# Editing a minibinder against a YbaK domain protein

A phenylalanine on a target helix offers its ring to the binder, amid small nonpolar side chains and charged loops. The target is a YbaK/aminoacyl-tRNA synthetase-associated domain-containing protein from Sorangium cellulosum, and the binder has 74 residues. Every structure here is computed, so each effect on binding is a prediction, not a measurement.

Target sequence: MGAAMADELVSHHVRGFARERPCDFESSDPGAVAGWLEGKLGYAVTVPAVSGARLLGARLCQIGETRTAALMYESGDKPLTVFVPPPGSDAATAARALAGRGVGCTRGPLGNAICARSVEQPVLAVAEVDVAALAPALGRP

Starting binder: HRFRRWFIRLLRRRRRRFRRLARRFNIGDALEEFERYAELFEEAEADEEDEGEDEEDEIVRRLYELMMELEAAA

Backbone model:
């Protein structure tokens, strides 16, 4: 993953959670969140189950030139963002490259974890927990 | 909210780190600016409207940029 992409993901993660109301749409219901996102963005979003994390809702963000779904979770009282980029975007390409065949992780510029999964739908997760915790939480048994 | 407290704790940890680095590296101007924006964020809401584009997002964006600049200088 390039340094510019990692910086942009972590910037959106931090800026989102620093807001008084982080989510543009607050809901713990994955179906409601997916419906809202598809209505706003025009592409289908599957809300991943993340072990030990609670869905808070979603926000919209711009990564490069592309409007992108950001799913917001709480994991152990810490913020977690899962970006679900549209097909054909640079972020989707970065997710596939980082994920490889399963789940792949790197360290972000603030020492946070950035993990990707490309099975089903490419996603990029940014968390304040260690890579050792985030990778299994994002993976499937 | 509680994640605003999380962000304030992040700022405080970074401030301590950057003050230590300032003893070895010439980062005083960037550190002064970082501390100014951190104080603005911690003391009050900068925008009474609270909708759409707000001044707090610009403060947080600037803080993030300064953190990256300060980390790169070390």
């Amino acid at each position: 993953m390039g340094a510019a992409m990692a910086d942009e993901l972590v910037s959106h993660h931090v800026r989102g959670f620093a807001r008084e109301r982080p989510c543009d749409f607050e809901s713990s219901d994955p179906g409601a969140v997916a419906g809202w996102l598809e209505g706003k963005l025009g592409y289908a979003v599957t809300v991943p189950a993340v072990s030990g994390a609670r869905l808070l809702g979603a926000r919209l963000c711009q990564i490069g030139e592309t409007r992108t779904a950001a799913l917001m979770y709480e994991s152990g009282d810490k913020p977690l963002t899962v970006f679900v980029p549209p097909p054909g975007s640079d972020a989707a390409t970065a997710a596939r490259a980082l994920a490889g065949r399963g789940v792949g992780c790197t360290r972000g510029p603030l020492g946070n974890a950035i993990c990707a999964r490309s099975v089903e739908q490419p996603v990029l997760a940014v968390a304040e927990v260690d890579v050792a915790a985030l990778a299994p939480a994002l993976g499937r048994p | 909210h509680r994640f605003r407290r999380w962000f304030i704790r992040l700022l405080r940890r970074r401030r301590r780190r950057f003050r230590r680095l300032a003893r070895r590296f010439n980062i005083g101007d960037a550190l002064e600016e970082f501390e100014r924006y951190a104080e603005l964020f911690e003391e009050a809401e900068a925008d009474e409207e609270d909708e759409g584009e707000d001044e707090e997002d610009e403060i947080v964006r600037r803080l993030y940029e300064l953190m990256m600049e300060l980390e790169a200088a070390a």

## p.Arg4Tyr/p.Trp6Thr

How does p.Arg4Tyr/p.Trp6Thr compare with the starting design? Its predicted affinity falls far short, and it is dropped. In the binder's first helix, Arg4 hydrogen-bonds to the backbone of target Ala18, while Trp6 lies against target Val14, Phe17, Pro79 and Glu128. The variant has no reliable pose. Threonine is probably too small to replace that ring, though either edit could be responsible.

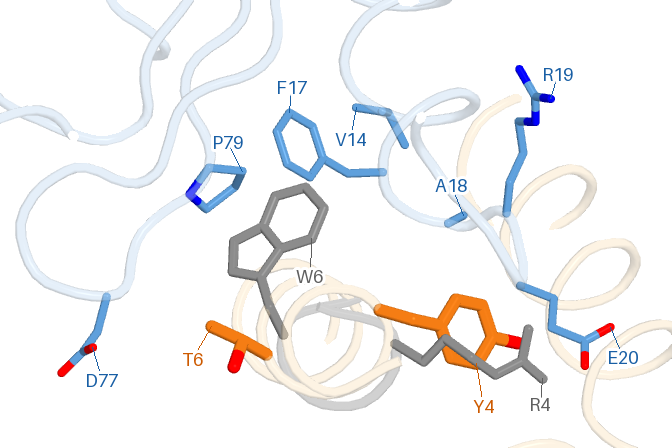
p.Arg4Tyr/p.Trp6Thr near target Phe17, Ala18 and Pro79, with old side chains gray, new ones orange and target residues blue. Only one of the repeated predictions is pictured each time, with dashes for its possible hydrogen bonds; some don't hold up in repeat predictions, and the text doesn't count them.

## p.Phe3Glu/p.Asp57Asn

Does p.Phe3Glu/p.Asp57Asn make the binder stickier? No, it is predicted to be less sticky. Binder Phe3 rests on target Phe17, Leu56, Glu74 and Pro79, a largely nonpolar patch that probably suits a carboxylate poorly. The pose shifts, and Glu3 meets target Pro22 instead. In the third helix, Asn57 gives up the salt bridge to target Arg15.

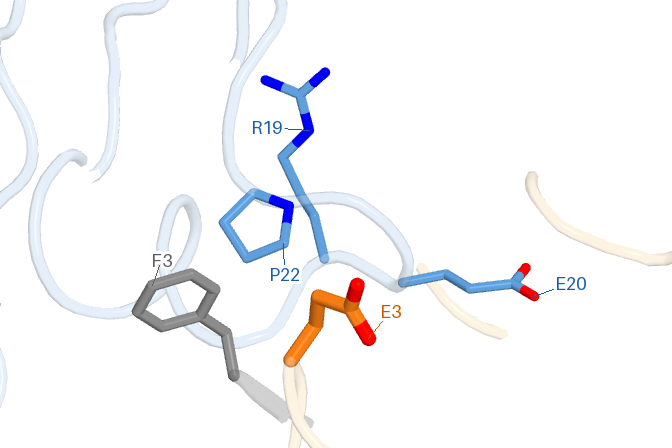
p.Phe3Glu near target Arg19, Glu20 and Pro22, with the old binder laid onto the new pose.

## p.His1Ser/p.Val60Ile

Where does p.His1Ser/p.Val60Ile land? Far above the start in predicted binding, becoming the best design so far. The longer Ile60 keeps valine's contacts with target Arg15 and Ala18 and also reaches Arg19, while binder Asp57 switches its salt bridge from Arg15 to Arg19. Ser1, like histidine, only grazes the target. Fuller packing may explain the gain, but neither edit is tested alone.

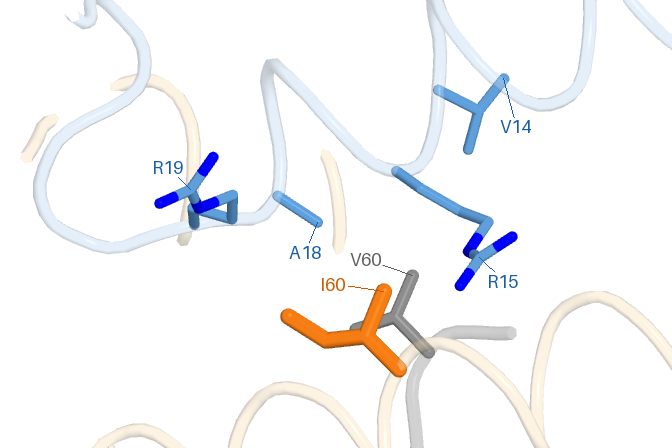
p.Val60Ile beside target Arg15, Ala18 and Arg19.

## p.Trp6Tyr/p.Phe7Tyr

What does p.Trp6Tyr/p.Phe7Tyr do to binding? It severely impairs predicted binding and leaves no dependable pose. Binder Trp6 and Phe7 share target Val14, with Phe7 also covering Ala18. Both replacements are aromatic, but their hydroxyls may be costly to bury on this greasy surface.

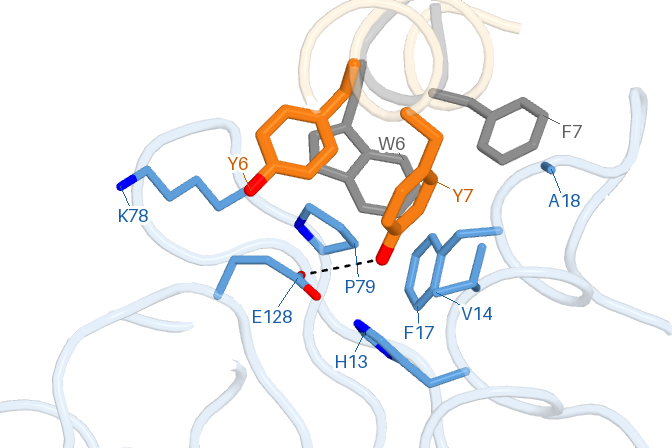
p.Trp6Tyr/p.Phe7Tyr beside target Val14, Phe17, Ala18 and Pro79.

## p.Phe41Tyr/p.Glu48Lys

On a budget for improvements only, does p.Phe41Tyr/p.Glu48Lys qualify? It does: predicted binding rises, and both edits are kept. Phe41, in the binder's second helix, hardly reaches target Ala18, whereas Tyr41 packs against it and hydrogen-bonds to its backbone. This hydroxyl finds a partner, which plausibly helps. Loop position 48 has no lasting contact either way.

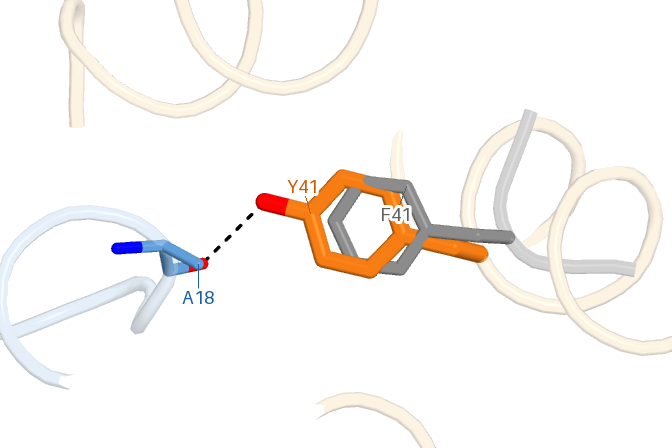
p.Phe41Tyr beside target Ala18.

## p.Phe18Tyr/p.Glu51Leu

Is p.Phe18Tyr/p.Glu51Leu likely to hurt the interaction? No, it is expected to help, and this becomes the best design so far. Neither position holds a target contact before or after. Elsewhere, binder Glu56 settles against target Glu20 and binder Glu71 against target Leu110, so any benefit seems indirect.

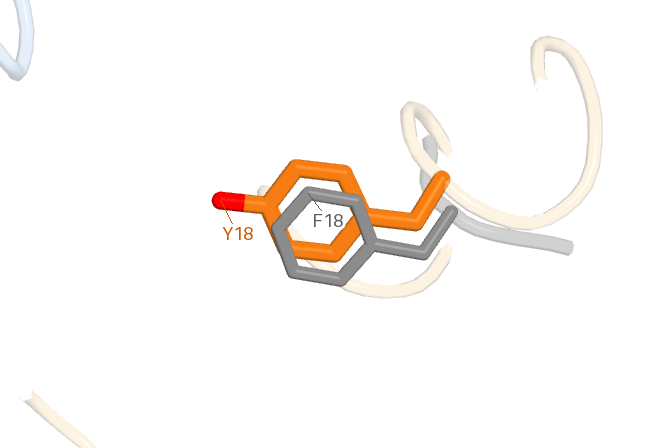
p.Phe18Tyr, with no target residue close enough to draw.

## p.Ile27Leu/p.Tyr64His

How does p.Ile27Leu/p.Tyr64His compare with the best design so far? Its predicted affinity falls short. Binder Tyr64 lies along target Val10, Ser11, Val14 and Arg15, hydrogen-bonding to the Ser11 backbone. The smaller, more polar histidine loses that bond and Val14. Loop position 27 stays off the interface, making His64 the likelier cause.

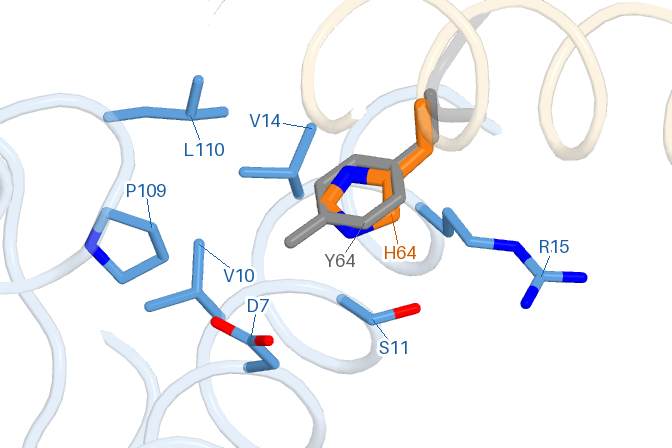
p.Tyr64His beside target Val10, Ser11, Val14 and Arg15.

## p.Phe7Trp/p.Glu56Arg

Does p.Phe7Trp/p.Glu56Arg make the binder stickier? No, the modelled binder is far less sticky. Binder Glu56 touches target Arg19 and Glu20 and bonds to the latter's backbone; arginine merely brushes Glu20. Trp7 still covers target Val14 and Ala18, but its bulk may disturb the fit, as binder Ile60 and Tyr64 also lose contacts.

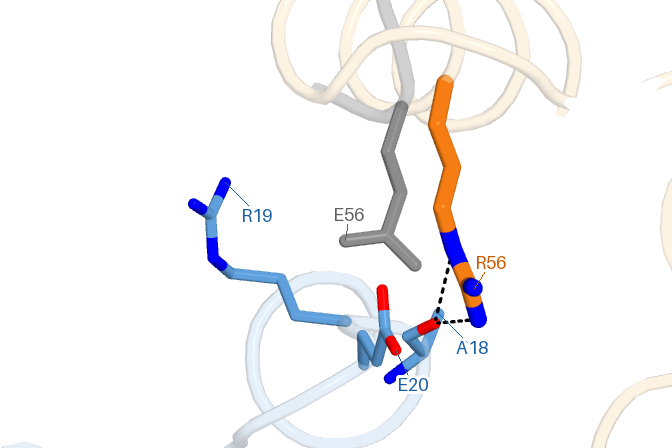
p.Glu56Arg beside target Arg19 and Glu20.

## p.Ile27Leu/p.Glu56Leu

Where does p.Ile27Leu/p.Glu56Leu land? On par in predicted binding, so it is not adopted. Binder Leu56 still touches target Glu20 but loses the hydrogen bond and target Arg19, and Leu27 remains out of contact. A new salt bridge from binder Glu53 to target Arg21 may compensate.

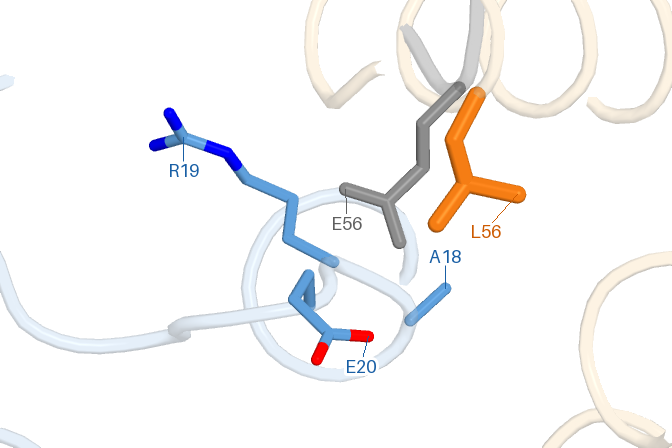
p.Glu56Leu beside target Arg19 and Glu20.

## p.Arg2Asn/p.Phe3Trp

What does p.Arg2Asn/p.Phe3Trp do to binding? It leaves predicted binding about unchanged and is set aside. Binder Trp3 keeps phenylalanine's partners and adds target Pro22, Asp77 and Lys78, so this patch has room for a larger ring. Asn2 loses the salt bridge to target Glu74 but escapes the like charge of target Arg54.

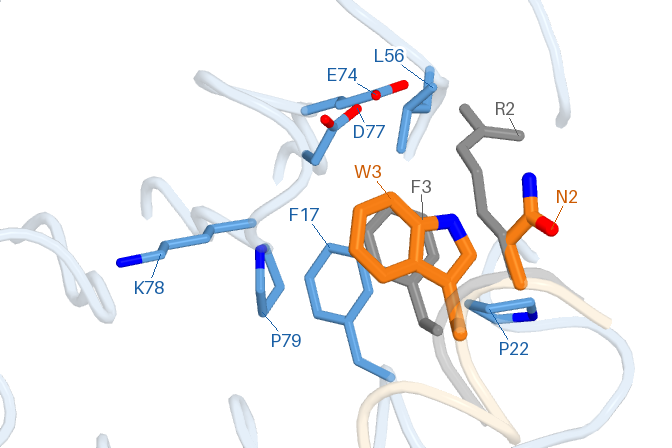
p.Arg2Asn/p.Phe3Trp near target Phe17, Pro22, Glu74 and Pro79.

## p.Glu56Leu/p.Tyr64His

Does p.Glu56Leu/p.Tyr64His merit a place in a budget for improvements? It doesn't; predicted binding goes down. Binder Leu56 keeps only target Glu20, and His64 again loses target Val14 and the Ser11 bond. Since Leu56 is tolerated in an earlier round, the evidence points to histidine.

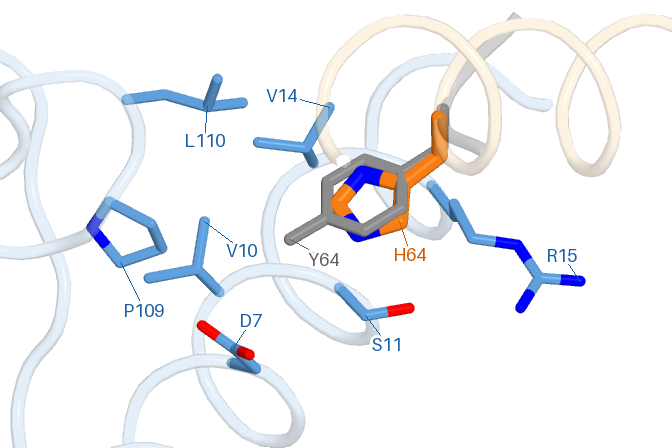
p.Tyr64His near target Ser11, Val14 and Arg15.

## p.Arg4Asn/p.Tyr64Arg

Is p.Arg4Asn/p.Tyr64Arg likely to hurt? Yes, the predicted harm is large, and no convincing pose emerges. Asparagine cannot reproduce the salt bridge that binder Arg4 now makes with target Glu20. Arg64 swaps a ring for a positive charge at a position next to target Arg15. Both could contribute.

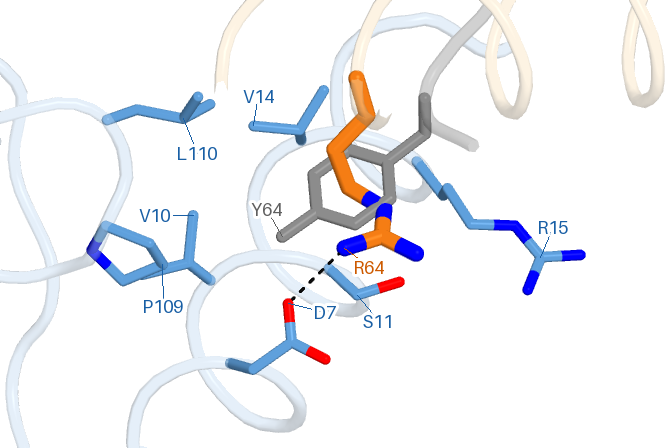
p.Tyr64Arg near target Val10, Val14 and Arg15.

## p.Asp54Glu/p.Glu56Leu

How does p.Asp54Glu/p.Glu56Leu compare with the best design so far? It matches it closely in predicted affinity without replacing it. Binder position 54 has no stable contact with either acid. Leu56 again gives up the backbone bond to target Glu20, suggesting that bond is dispensable.

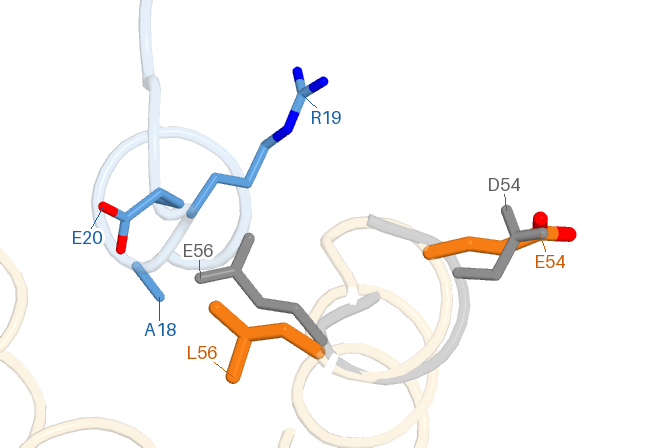
p.Asp54Glu/p.Glu56Leu near target Arg19 and Glu20.

## p.Arg14Lys/p.Ile60Arg

Does p.Arg14Lys/p.Ile60Arg make the binder stickier? No, it is computed to be less sticky. Binder Arg60 keeps isoleucine's partners, target Arg15, Ala18 and Arg19, but brings positive charge close to Arg19, and binder Glu56 loses its contacts. Repulsion seems likely, since binder position 14 only skims target Leu110 either way.

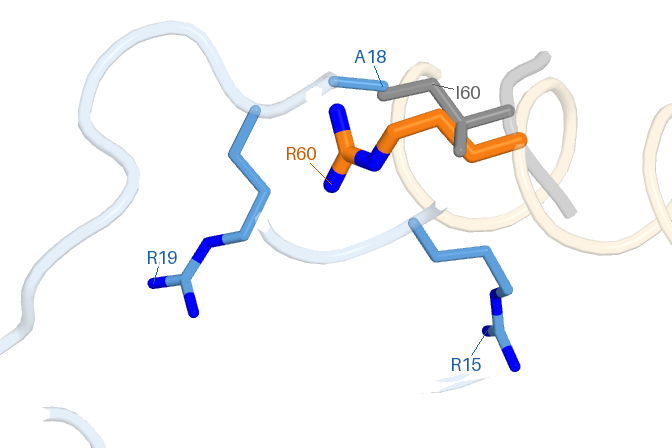
p.Ile60Arg beside target Arg15, Ala18 and Arg19.

## p.Phe7Trp/p.Asp57Ser

Where does p.Phe7Trp/p.Asp57Ser land? Far below the best design so far in predicted binding. Binder Ser57 trades the salt bridge with target Arg19 for a hydrogen bond. Trp7 retains target Val14 and Ala18, so its contacts show no fault, yet both variants carrying it drop sharply, hinting at crowding.

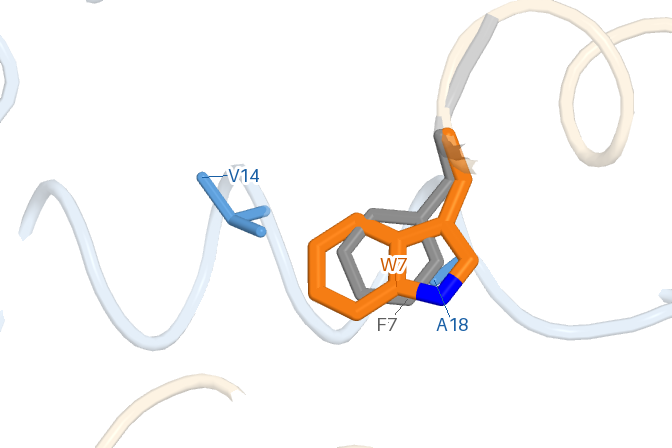
p.Phe7Trp beside target Val14 and Ala18.

## p.Phe7Met/p.Glu71Ala

What does p.Phe7Met/p.Glu71Ala do to binding? It greatly weakens predicted binding, leaving the pose uncertain. Flexible methionine may not cover target Val14 and Ala18 as the flat ring of binder Phe7 does. Alanine also removes the side chain with which binder Glu71 reaches target Leu110.

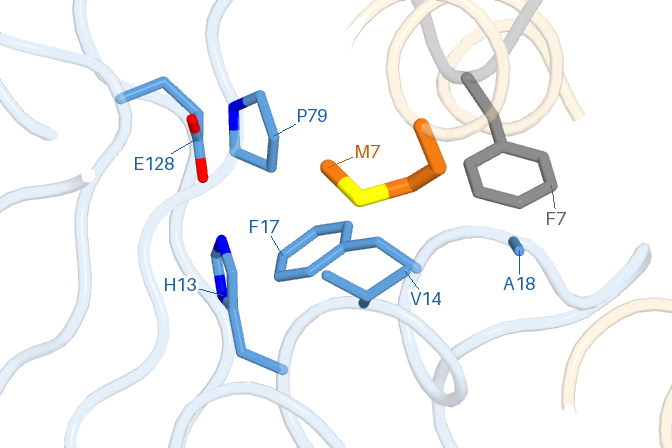
p.Phe7Met near target Val14, Phe17 and Ala18.

## p.Tyr64Phe/p.Glu71His

With funds only for improvements, does p.Tyr64Phe/p.Glu71His qualify? It doesn't; predicted binding is flat. Binder Phe64 loses the bond to target Ser11 but keeps the packing, including Val14, and adds Leu110, which binder position 71 lets go. The nonpolar ring appears to matter more than its hydroxyl.

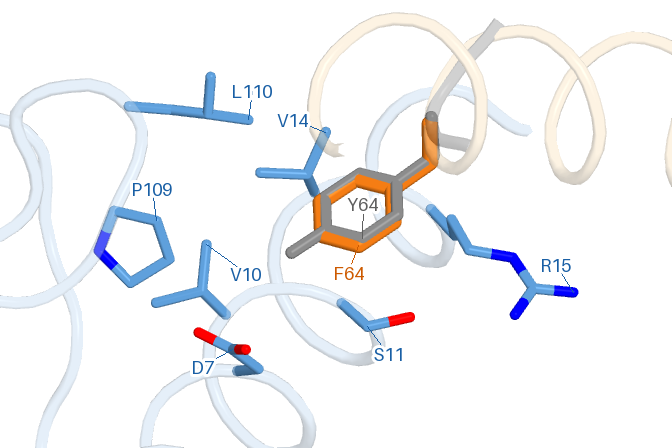
p.Tyr64Phe beside target Val10, Ser11, Val14 and Leu110.

## p.Arg4His/p.Met68Tyr

Is p.Arg4His/p.Met68Tyr likely to hurt? Yes, it is predicted to weaken the interaction. Binder His4 replaces the salt bridge to target Glu20 with hydrogen bonds to Glu20 and the Ala18 backbone. Binder Met68 sits on target Pro109 and Leu110, whereas tyrosine exchanges Leu110 for Asp7. Lost charge pairing or poorer nonpolar packing could each be responsible.

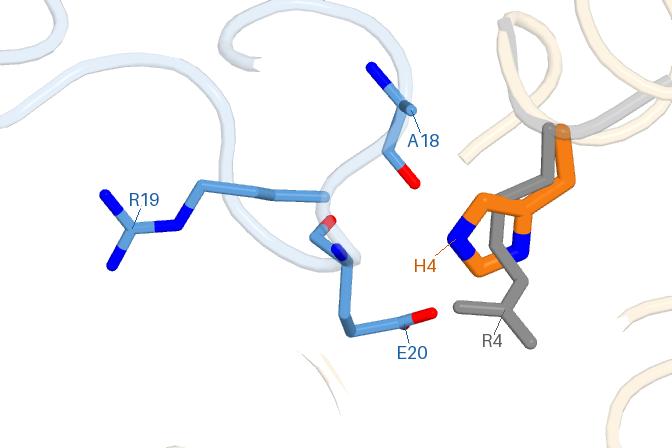
p.Arg4His beside target Ala18, Arg19 and Glu20.

## p.Arg2Met/p.Glu53Arg

How does p.Arg2Met/p.Glu53Arg compare with the best design so far? Its predicted affinity is about equal, and it is not kept. Binder Met2 still touches target Glu74, shedding both the salt bridge and the repulsion from target Arg54, which may cancel. Position 53 goes from grazing target Arg19 to placing a like charge near it, without evident cost.

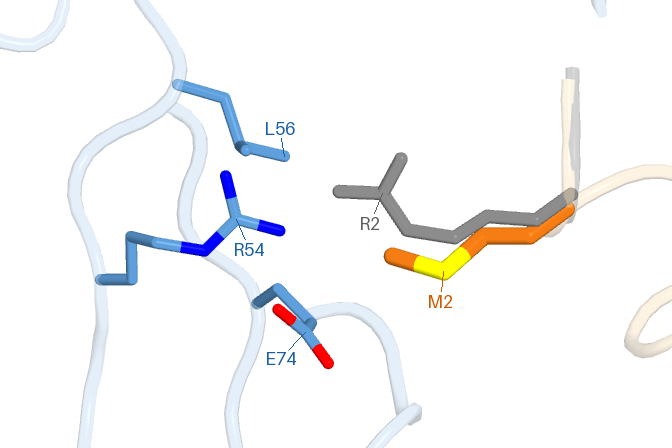
p.Arg2Met near target Arg54, Leu56 and Glu74.

## The final design

The overall best comes from the sixth round and carries p.His1Ser/p.Phe18Tyr/p.Phe41Tyr/p.Glu48Lys/p.Glu51Leu/p.Val60Ile. It is predicted to bind far better than the start, with a confidently modelled interface.

Final binder: SRFRRWFIRLLRRRRRRYRRLARRFNIGDALEEFERYAELYEEAEADKEDLGEDEEDEIIRRLYELMMELEAAA

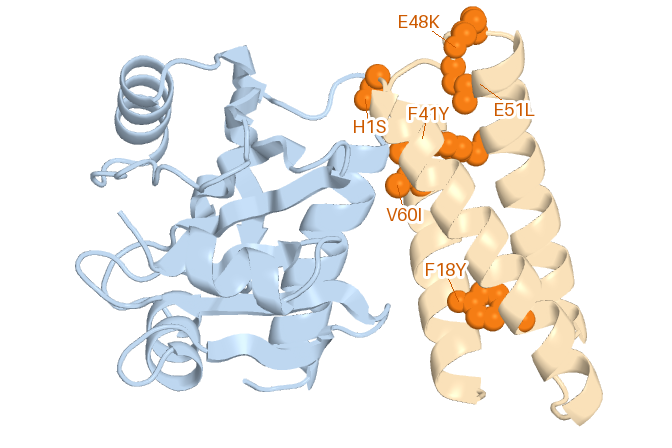
The whole final complex, with the target pale blue, the binder pale orange and side chains that differ from the start as orange spheres.

## What this target wants

With edits always paired, individual preferences are inferred. The predictions favor aromatic rings over target Val14, Phe17, Ala18 and Pro79: phenylalanine or tryptophan at binder position 3, tryptophan at 6 and phenylalanine at 7. Position 7 looks especially strict, as every variant changing it fares far worse.

In the binder's third helix, they favor isoleucine at 60 against target Arg15, Ala18 and Arg19, tyrosine or phenylalanine at 64 along Val10 and Val14, and methionine at 68 on Pro109 and Leu110. Around that core, they favor binder Arg4 paired with target Glu20, binder Asp57 with target Arg19, and binder Tyr41 bonded to the backbone of target Ala18.

Binder positions 2, 27, 53 and 54 look tolerant, and 56 accepts leucine. The predictions argue against an acid at 3, arginine at 60 or 64, histidine at 64, and changing the rings at 6 and 7, even for other aromatics.